# Redesigning an antibody Fv against a Carnobacterium immunoglobulin-like domain

An exposed tyrosine on a β-strand marks this site on an immunoglobulin-like domain-containing protein from Carnobacterium maltaromaticum. The structures and effects described here came from a prediction model, and real binding may differ.

Target: QTGDTVTITAYDKNDKVLDANKPVKIKAVVQGTISPSVYNVGETTIKGSYTGDIVKARVLINGEPQAWGGTFSGGSFSYYIGAGKIKANDNVKIIGYSADNSELSTQVVTVQP

Starting Fv: VH: DVQLQESGPGLVKPSQSLSLTCTVTGYSITGGFEQNWIRQFPGNKLEWMGYINPDGYTSYNPSLKSRISITRDTSKNQFFLQLNSVTTEDTATYYCAIDNGIISYWGQGTLVTVSA VL: DIVLTQSPTIMSVSPGEKVTLTCSASSSVSSAYMYWYQQKPGSSPKVWIYSASKLASGVPARFSGSGSGTSYSLTISSMEAEDAASYFCLQEYAGIKTFGGGTKLELK

The two are predicted to dock like this:
């Protein structure tokens, strides 16, 4: 051993050296996409599909953020918006988030009167 | 027609929890509206406390921090307020209310006094 | 947090006078999510105006609402005795609702 050691400080590496090789350099990538269906004015929810690590969402109506919400399961989602919040000419977007509040995907919601 | 009725103790001691029930008739609380709690202090000032929505998400007034909890029992068509660690400053008339795009349906209100 | 300020706390007006009640926001709010409530003693509040300018069902045409950004108002074109009540503004932003402190409108 060489010297020793190794402690493995590790240059010599062979065993637990990799434990000192920082997992801090390796981050799990969180990803996801959100795909809203057409929203018809008067509906209480925005629905659609999603992929990846999305667990919650926010909606923007003409740039104004709405409440945290959404149920995400099995590749489908539903976000409660409430009747009357979205009007025919509103510019609506939905943003999908990871559990750590990372913004993963933003999409325009097509609004039909 | 939609009707809301608050119920619960009218007197609570400081440092204890305030618990109220809202009983809803004429509307199912799973039907797509928000279930709110609002209080009115002596001196007439109103404070929105929070809601629970059809997704089961809650939203709370930041001034109430983590003292507040709003829950529901859909089989009884009821929703509940719990406010922990009360002080005399929590003395108020408590209303339950339903937001159907506008906060349109209000209960009669119930006075809760916090006193030693 | 958005703060809504209504001043004065009490306003006394004579029958027939024009009344303007104000609600000032600490930061810009959407007129789409600005509301006014009327409350008479012994009763729960009632929605009076929604979306800043739209009258709730049954509200007399002498009432109107206006405003945008940080400044909103409720106007009564000619004060009637039945209009004596407390009026509260309310706004919603990002799932948080905020009431103003209220103005009590009295008949002189």
């Amino acid at each position: 051993q060489t010297g020793d050691t190794v402690t493995i400080t590790a240059y010599d590496k062979n065993d637990k050296v990799l434990d000192a090789n920082k997992p801090v350099k390796i981050k799990a990538v969180v990803q996801g996409t959100i795909s809203p269906s057409v929203y018809n004015v008067g509906e209480t929810t925005i629905k659609g599909s999603y992929t990846g690590d999305i667990v919650k969402a926010r909606v923007l109506i003409n740039g104004e953020p709405q409440a945290w919400g959404g149920t995400f399961s099995g590749g489908s989602f539903s976000y409660y918006i409430g009747a009357g919040k979205i009007k025919a000419n509103d510019n609506v977007k939905i943003i999908g988030y990871s559990a750590d509040n990372s913004e993963l995907s933003t999409q325009v919601v097509t609004v039909q009167p | 027609d939609v009707q809301l009725q608050e119920s619960g103790p009218g007197l609570v001691k400081p440092s204890q929890s305030l618990s109220l029930t809202c009983t809803v008739t004429g509307y199912s609380i799973t039907g797509g509206f928000e279930q709110n709690w609002i209080r009115q202090f002596p001196g007439n000032k109103l404070e929105w406390m929070g809601y629970i929505n059809p997704d089961g998400y809650t939203s709370y007034n930041p001034s109430l921090k983590s003292r507040i909890s709003i829950t529901r029992d859909t089989s009884k068509n009821q929703f509940f307020l719990q406010l922990n660690s009360v002080t005399t400053e929590d003395t108020a008339t408590y209303y339950c209310a339903i937001d159907n795009g506008i906060i349109s349906y209000w209960g009669q209100g119930t006075l809760v006094t916090v006193s030693a | 947090d958005i703060v809504l300020t209504q001043s004065p706390t009490i306003m006394s007006v004579s029958p027939g006078e024009k009344v303007t009640l104000t609600c000032s926001a600490s930061s810009s709010v959407s007129s789409a999510y600005m509301y006014w409530y009327q409350q008479k003693p012994g009763s729960s509040p009632k929605v009076w105006i929604y979306s800043a300018s739209k009258l709730a069902s049954g509200v007399p045409a002498r009432f109107s609402g206006s405003g945008s950004g940080t400044s909103y108002s409720l106007t009564i074109s000619s004060m009637e005795a039945e209009d004596a009540a407390s009026y509260f503004c309310l706004q919603e932003y990002a799932g948080i609702k905020t009431f103003g402190g209220g103005t009590k409108l009295e008949l002189k």

Numbering is sequential along each chain. Binder residues are labelled VH or VL, and all others are the target's. Initially, VH surrounded that tyrosine, Tyr80, and covered the Trp68–Gly70 loop, while VL met Glu64, Pro65 and Lys85. Each trial mutated the working design, the best so far.

## Trial 1

VH Y57I replaced a tyrosine that lay against Trp68–Gly70 and hydrogen-bonded to the Gly70 backbone. VL E92S removed a salt bridge to Lys85. Predicted affinity went sharply down, and no reliable pose emerged. Losing the flat ring, the charge or both could have been responsible.

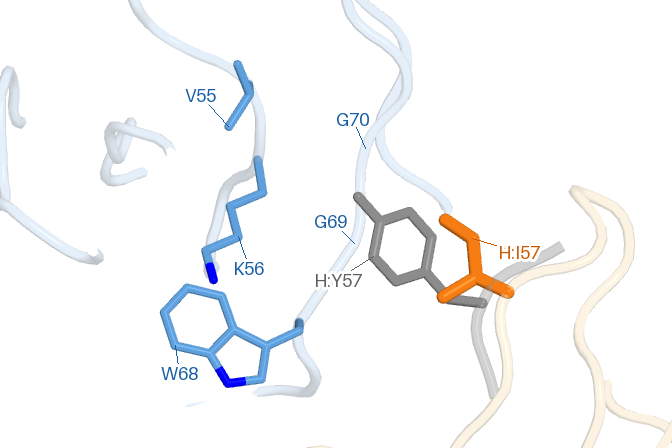
VH Y57I overlaid on the earlier pose near Trp68–Gly70, with the old side chain gray, the new orange and target residues blue. Dashes in these pictures mark polar contacts in a single prediction; the text follows the consensus of the predictions, so the two can differ.

## Trial 2

VH I102E changed a CDR-H3 residue with no steady target contact. This sequence bound more tightly in the model and became the working design. VH Glu102 made no steady contact either, but VL Tyr33 and VL Tyr93 now packed against Glu64, suggesting an indirect effect.

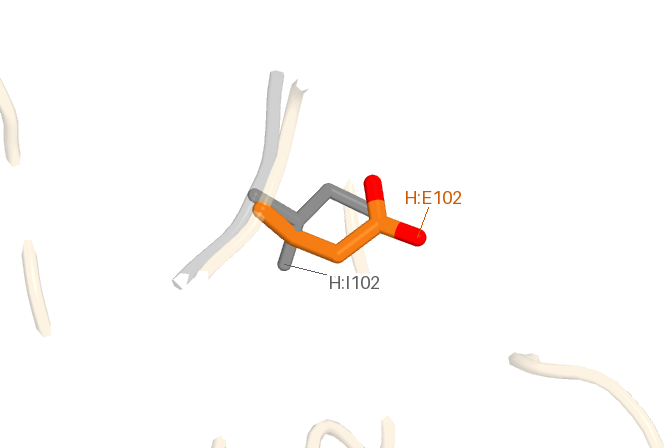
VH I102E, with no target residue close enough to draw.

## Trial 3

VL E92D shortened the acid paired with Lys85. It rendered the binder less potent in the prediction and was dropped. The salt bridge survived, but both VL tyrosines lost Glu64. The shorter reach may have displaced the neighbouring loops in this background.

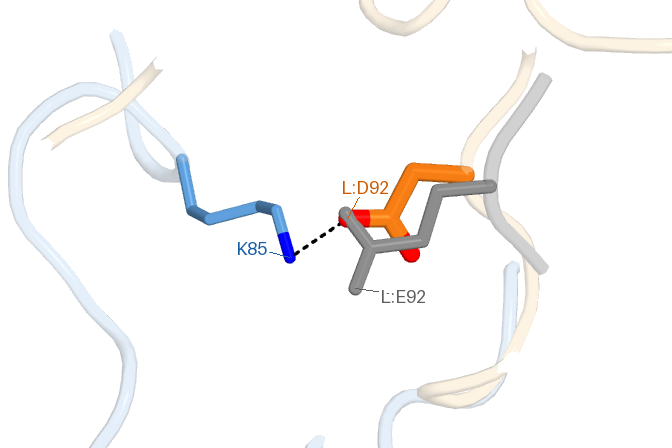
VL E92D beside Lys85.

## Trial 4

VH E34M altered a residue resting on Tyr80, while VL S51Y and VL G95R enlarged residues that grazed Lys87 and Ala67, respectively. The model suggested much looser binding and offered no dependable pose. Crowding by either larger VL side chain was plausible, as was loss of the VH acid.

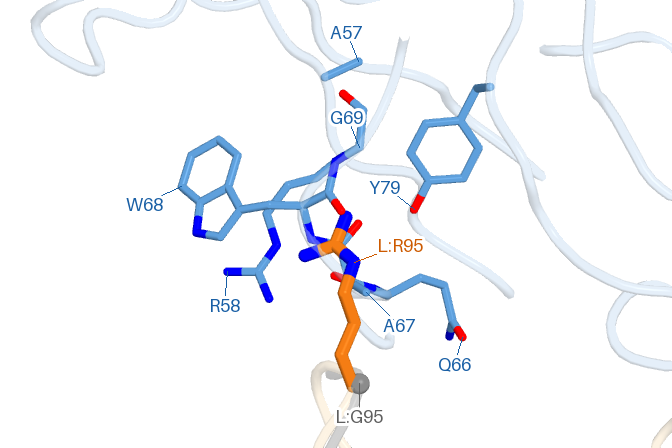
VL G95R overlaid on the earlier pose near Arg58, Gln66, Ala67 and Trp68.

## Trial 5

VH T30I changed a residue without steady contact, VH F33Y one that brushed Tyr80, and VL E92D the partner of Lys85. Swapping these in left a far weaker predicted binder. Their contacts were essentially unchanged, yet the pose shifted. The drop exceeded that for VL E92D alone, so the VH mutations probably contributed.

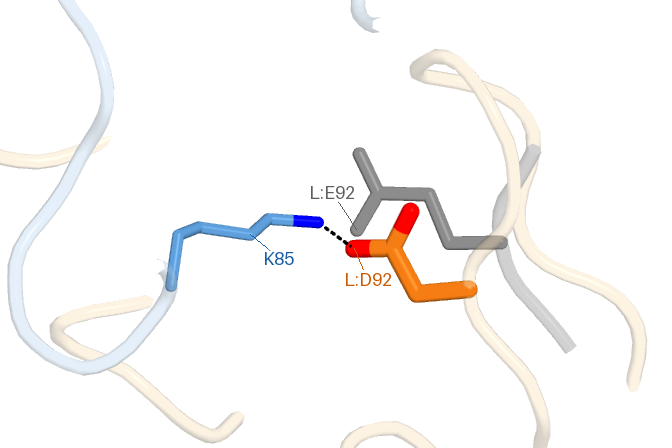
VL E92D with Lys85.

## Trial 6

VL A32G trimmed a residue with no steady contact, and VL E92D again shortened the acid facing Lys85. Computed affinity went down. The salt bridge held and VL Gly32 found no partner, while VL Tyr33 lost Glu64. This resembled VL E92D alone, so the glycine apparently offered no rescue.

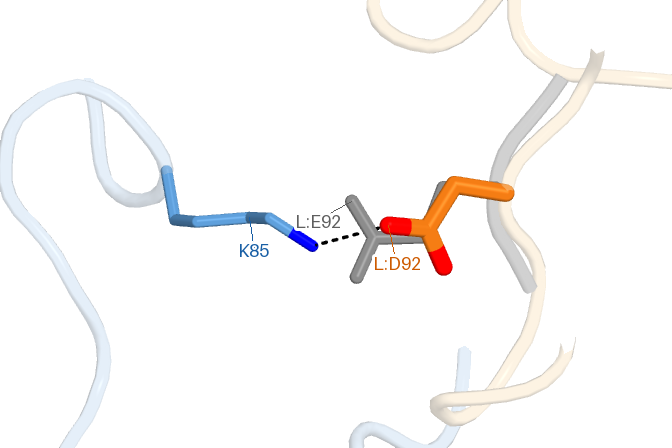
VL E92D next to Lys85.

## Trial 7

VH N53A and VH P54Q replaced two residues packed against Tyr80. VL Y33E replaced a ring that touched Glu64 and Lys85 and hydrogen-bonded to the latter's backbone. The resulting sequence was predicted to bind far more loosely, with no trustworthy pose. Both contact patches were disturbed, and the new acid may have repelled Glu64.

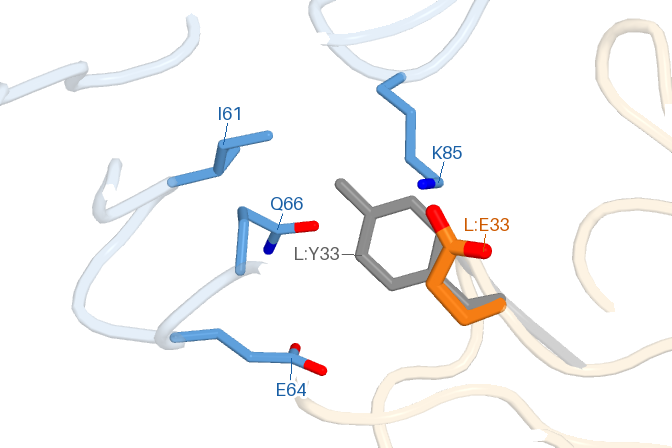
VL Y33E overlaid on the earlier pose among Ile61, Glu64, Gln66 and Lys85.

## Trial 8

VH N53R altered a neighbour of Tyr80, VL Y33R the ring between Glu64 and Lys85, and VL Y93F the ring against Glu64 and Pro65. Together they rendered the modelled binder much less potent, and its placement was uncertain. Arginine might have crowded Tyr80 or repelled Lys85, and the lost VL Tyr93 hydroxyl could not be judged separately.

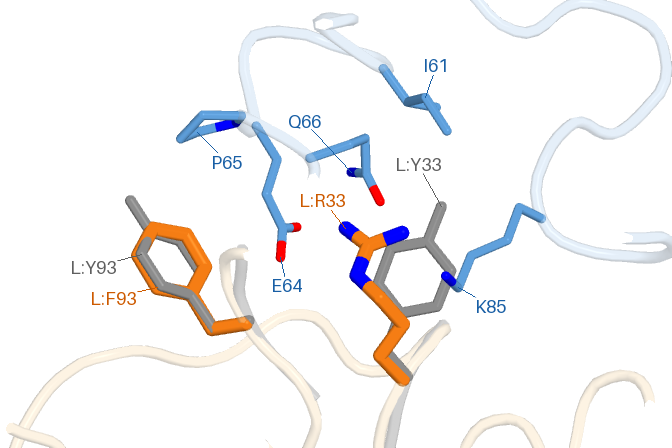
VL Y33R and VL Y93F overlaid on the earlier pose near Glu64, Pro65 and Lys85.

## Trial 9

VH D99E and VL A32G changed residues without steady contacts, and VL S30R one that grazed Glu64. The modelled complex suggested tighter binding, and this became the working design.

VL Arg30 formed a salt bridge with Asp90, VL Gly32 brushed Gly84, Lys85 and Lys87, and VH Glu99 just reached Tyr80. VH Glu34 gained a salt bridge to Lys85, and VH Asp55 packed on Gly70. Meanwhile, VH Gly32 and VH Asn53 lost contacts with Tyr80, and VH Tyr57 lost its Gly70 hydrogen bond. The new charge pairs plausibly outweighed these losses, though no mutation was tested alone.

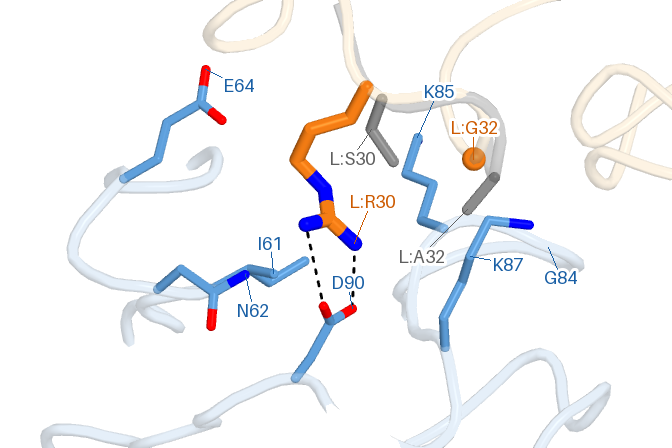
VL S30R and VL A32G near Gly84, Lys85, Lys87 and Asp90, with the old binder overlaid on the new pose.

## Trial 10

VH E34R reversed a charge that engaged Tyr80 and Lys85, VL R30H replaced the partner of Asp90, and VL Y35M changed a residue skimming Ala83 and Lys85. These swaps left a much weaker predicted binder with no convincing pose. Both recently gained salt bridges were probably lost, since arginine repels lysine and histidine is short and mostly neutral.

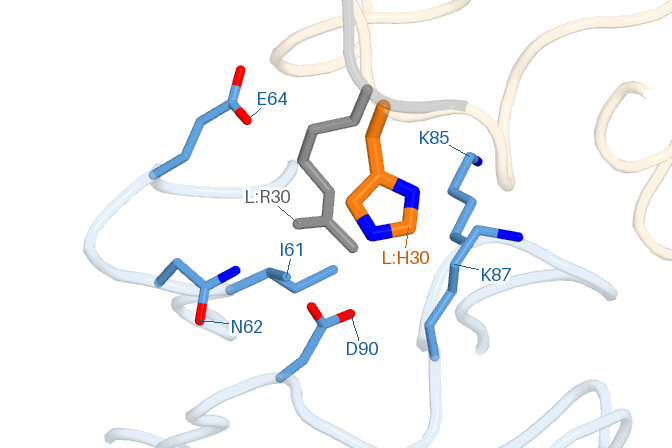
VL R30H overlaid on the earlier pose near Ile61, Lys85 and Asp90.

## Trial 11

VH I29N changed a residue with no steady contact, and VL E92D once more shortened the acid paired with Lys85. Predicted affinity went up, giving a new working design. VL Asp92 kept the salt bridge and also packed against Lys85, although VH Glu34 lost its own bridge to that lysine. VH Asn29 made no steady contact. Since VL E92D had hurt earlier, either the mutations of trial 9 had made aspartate a better fit or VH I29N helped indirectly.

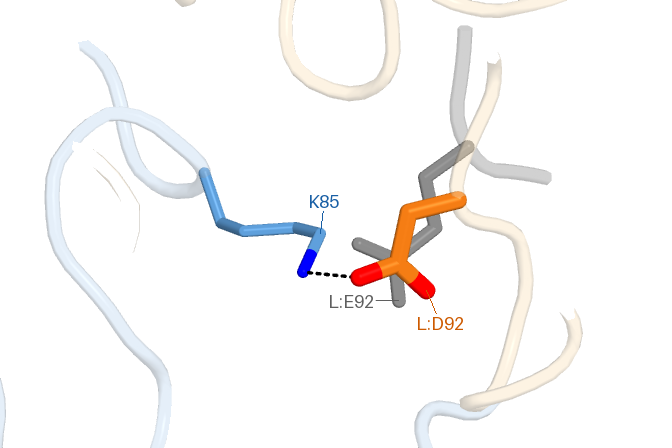
VL E92D alongside Lys85.

## Trial 12

VL Y33S removed a ring that packed on Lys85 and hydrogen-bonded to Gln66. VL D92N neutralised the partner of Lys85, and VL Y93E replaced the ring against Glu64. This sequence bound far more loosely in the model and lacked a credible pose. Lys85 had probably lost both aromatic cover and its countercharge, while Glu64 faced another acid.

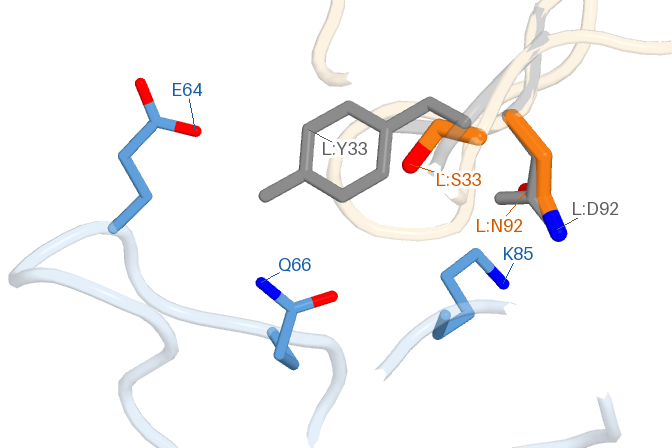
VL Y33S and VL D92N overlaid on the earlier pose near Glu64, Gln66 and Lys85.

## Trial 13

VH Q35R changed a residue without steady contact, while VH E99D and VH E102D shortened acids that grazed Tyr80 and Ala83, respectively. The mutations rendered the binder much less potent in the prediction. None of the new residues held a contact, the pose shifted, and VH Asn100 lost its packing on Thr44 and its backbone hydrogen bonds to Tyr80 and Ala83. The replaced residues may have been supporting the shape of CDR-H3.

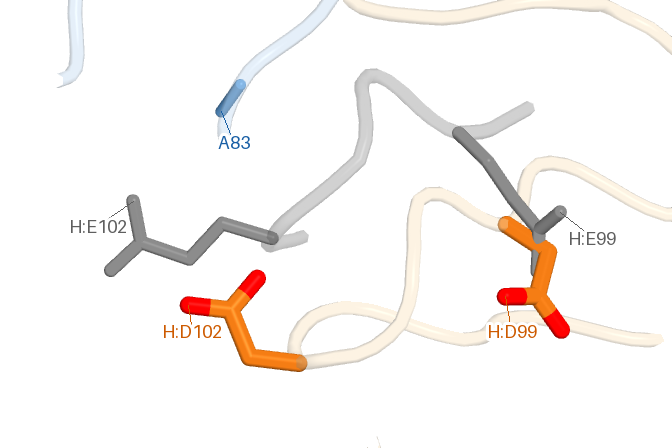
VH E99D and VH E102D near Ala83.

## Trial 14

VH P54M replaced the proline against Tyr80, and VL Y93I the tyrosine against Glu64. The model suggested much looser binding, in a different pose. VH Met54 still packed on Tyr80, but VL Ile93 had no steady contact. Proline's rigidity, tyrosine's reach or both may have kept the Fv oriented.

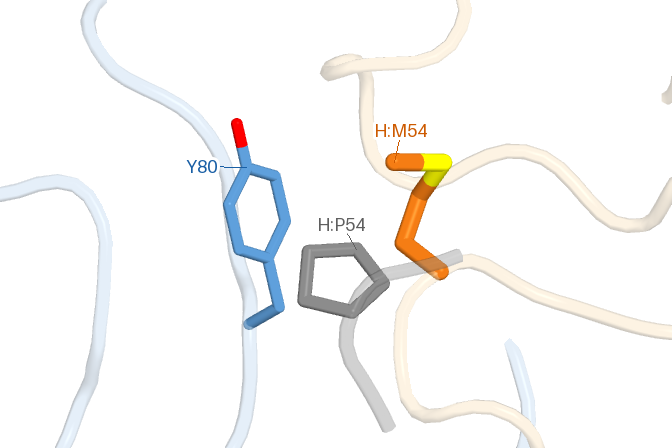
VH P54M beside Tyr80.

## Trial 15

VH Y57I replaced the ring lying on Trp68 and Gly69, and VL G32A added a methyl near Gly84, Lys85 and Lys87. Swapping them in left a far weaker predicted binder. VH Ile57 kept only Trp68, and VL Ala32 grazed only Lys87. The pose shifted, costing VH Glu34 its Tyr80 hydrogen bond, VH Asp55 its Gly69 packing and VH Asn100 its Thr44 packing. Branched isoleucine probably covered the glycine loop poorly, though the methyl may also have interfered.

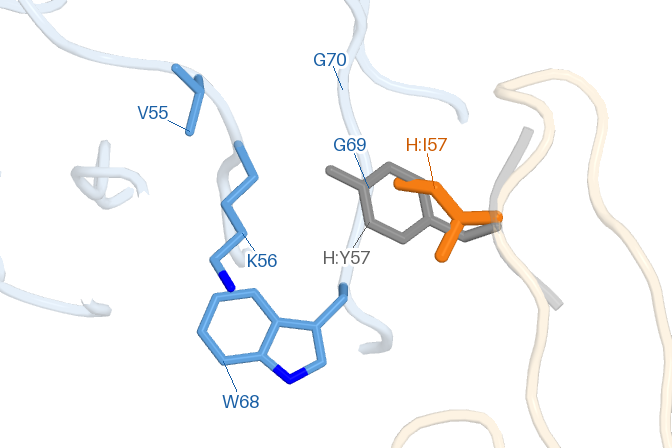
VH Y57I near Trp68, Gly69 and Gly70.

## What the target wants from a binder

The best design came from trial 11 and carried VH I29N, D99E and I102E with VL S30R, A32G and E92D. It was predicted to bind far better than the start, with a confidently modelled interface.

Final Fv: VH: DVQLQESGPGLVKPSQSLSLTCTVTGYSNTGGFEQNWIRQFPGNKLEWMGYINPDGYTSYNPSLKSRISITRDTSKNQFFLQLNSVTTEDTATYYCAIENGEISYWGQGTLVTVSA VL: DIVLTQSPTIMSVSPGEKVTLTCSASSSVRSGYMYWYQQKPGSSPKVWIYSASKLASGVPARFSGSGSGTSYSLTISSMEAEDAASYFCLQDYAGIKTFGGGTKLELK

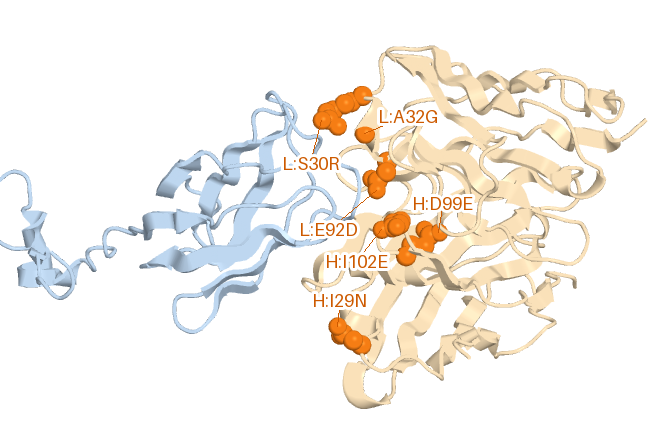
The final complex, with the target pale blue, the binder pale orange and side chains differing from the start as orange spheres.

The predictions favoured enclosing Tyr80 with hydrogen-bonding VH Glu34, VH Asp55 and VH Asn100 and rigid VH Pro54, while a flat aromatic at VH 57 covered Trp68 and Gly69. They also favoured an acid at VL 92 for Lys85, its best length depending on context, a long cation at VL 30 for Asp90, and tyrosines at VL 33 and VL 93 against Lys85 and Glu64. Small residues at VL 31, VL 32 and VL 51 suited the Gly84–Lys87 loop. Glutamate at VH 102 helped despite little direct contact.

Designs fared poorly in the model when they stripped interface tyrosines, neutralised or reversed the acids near Lys85, added bulk at VL 51 and VL 95, or shortened the CDR-H3 glutamates. Those mutations all came in combinations, so each individual preference remains an inference.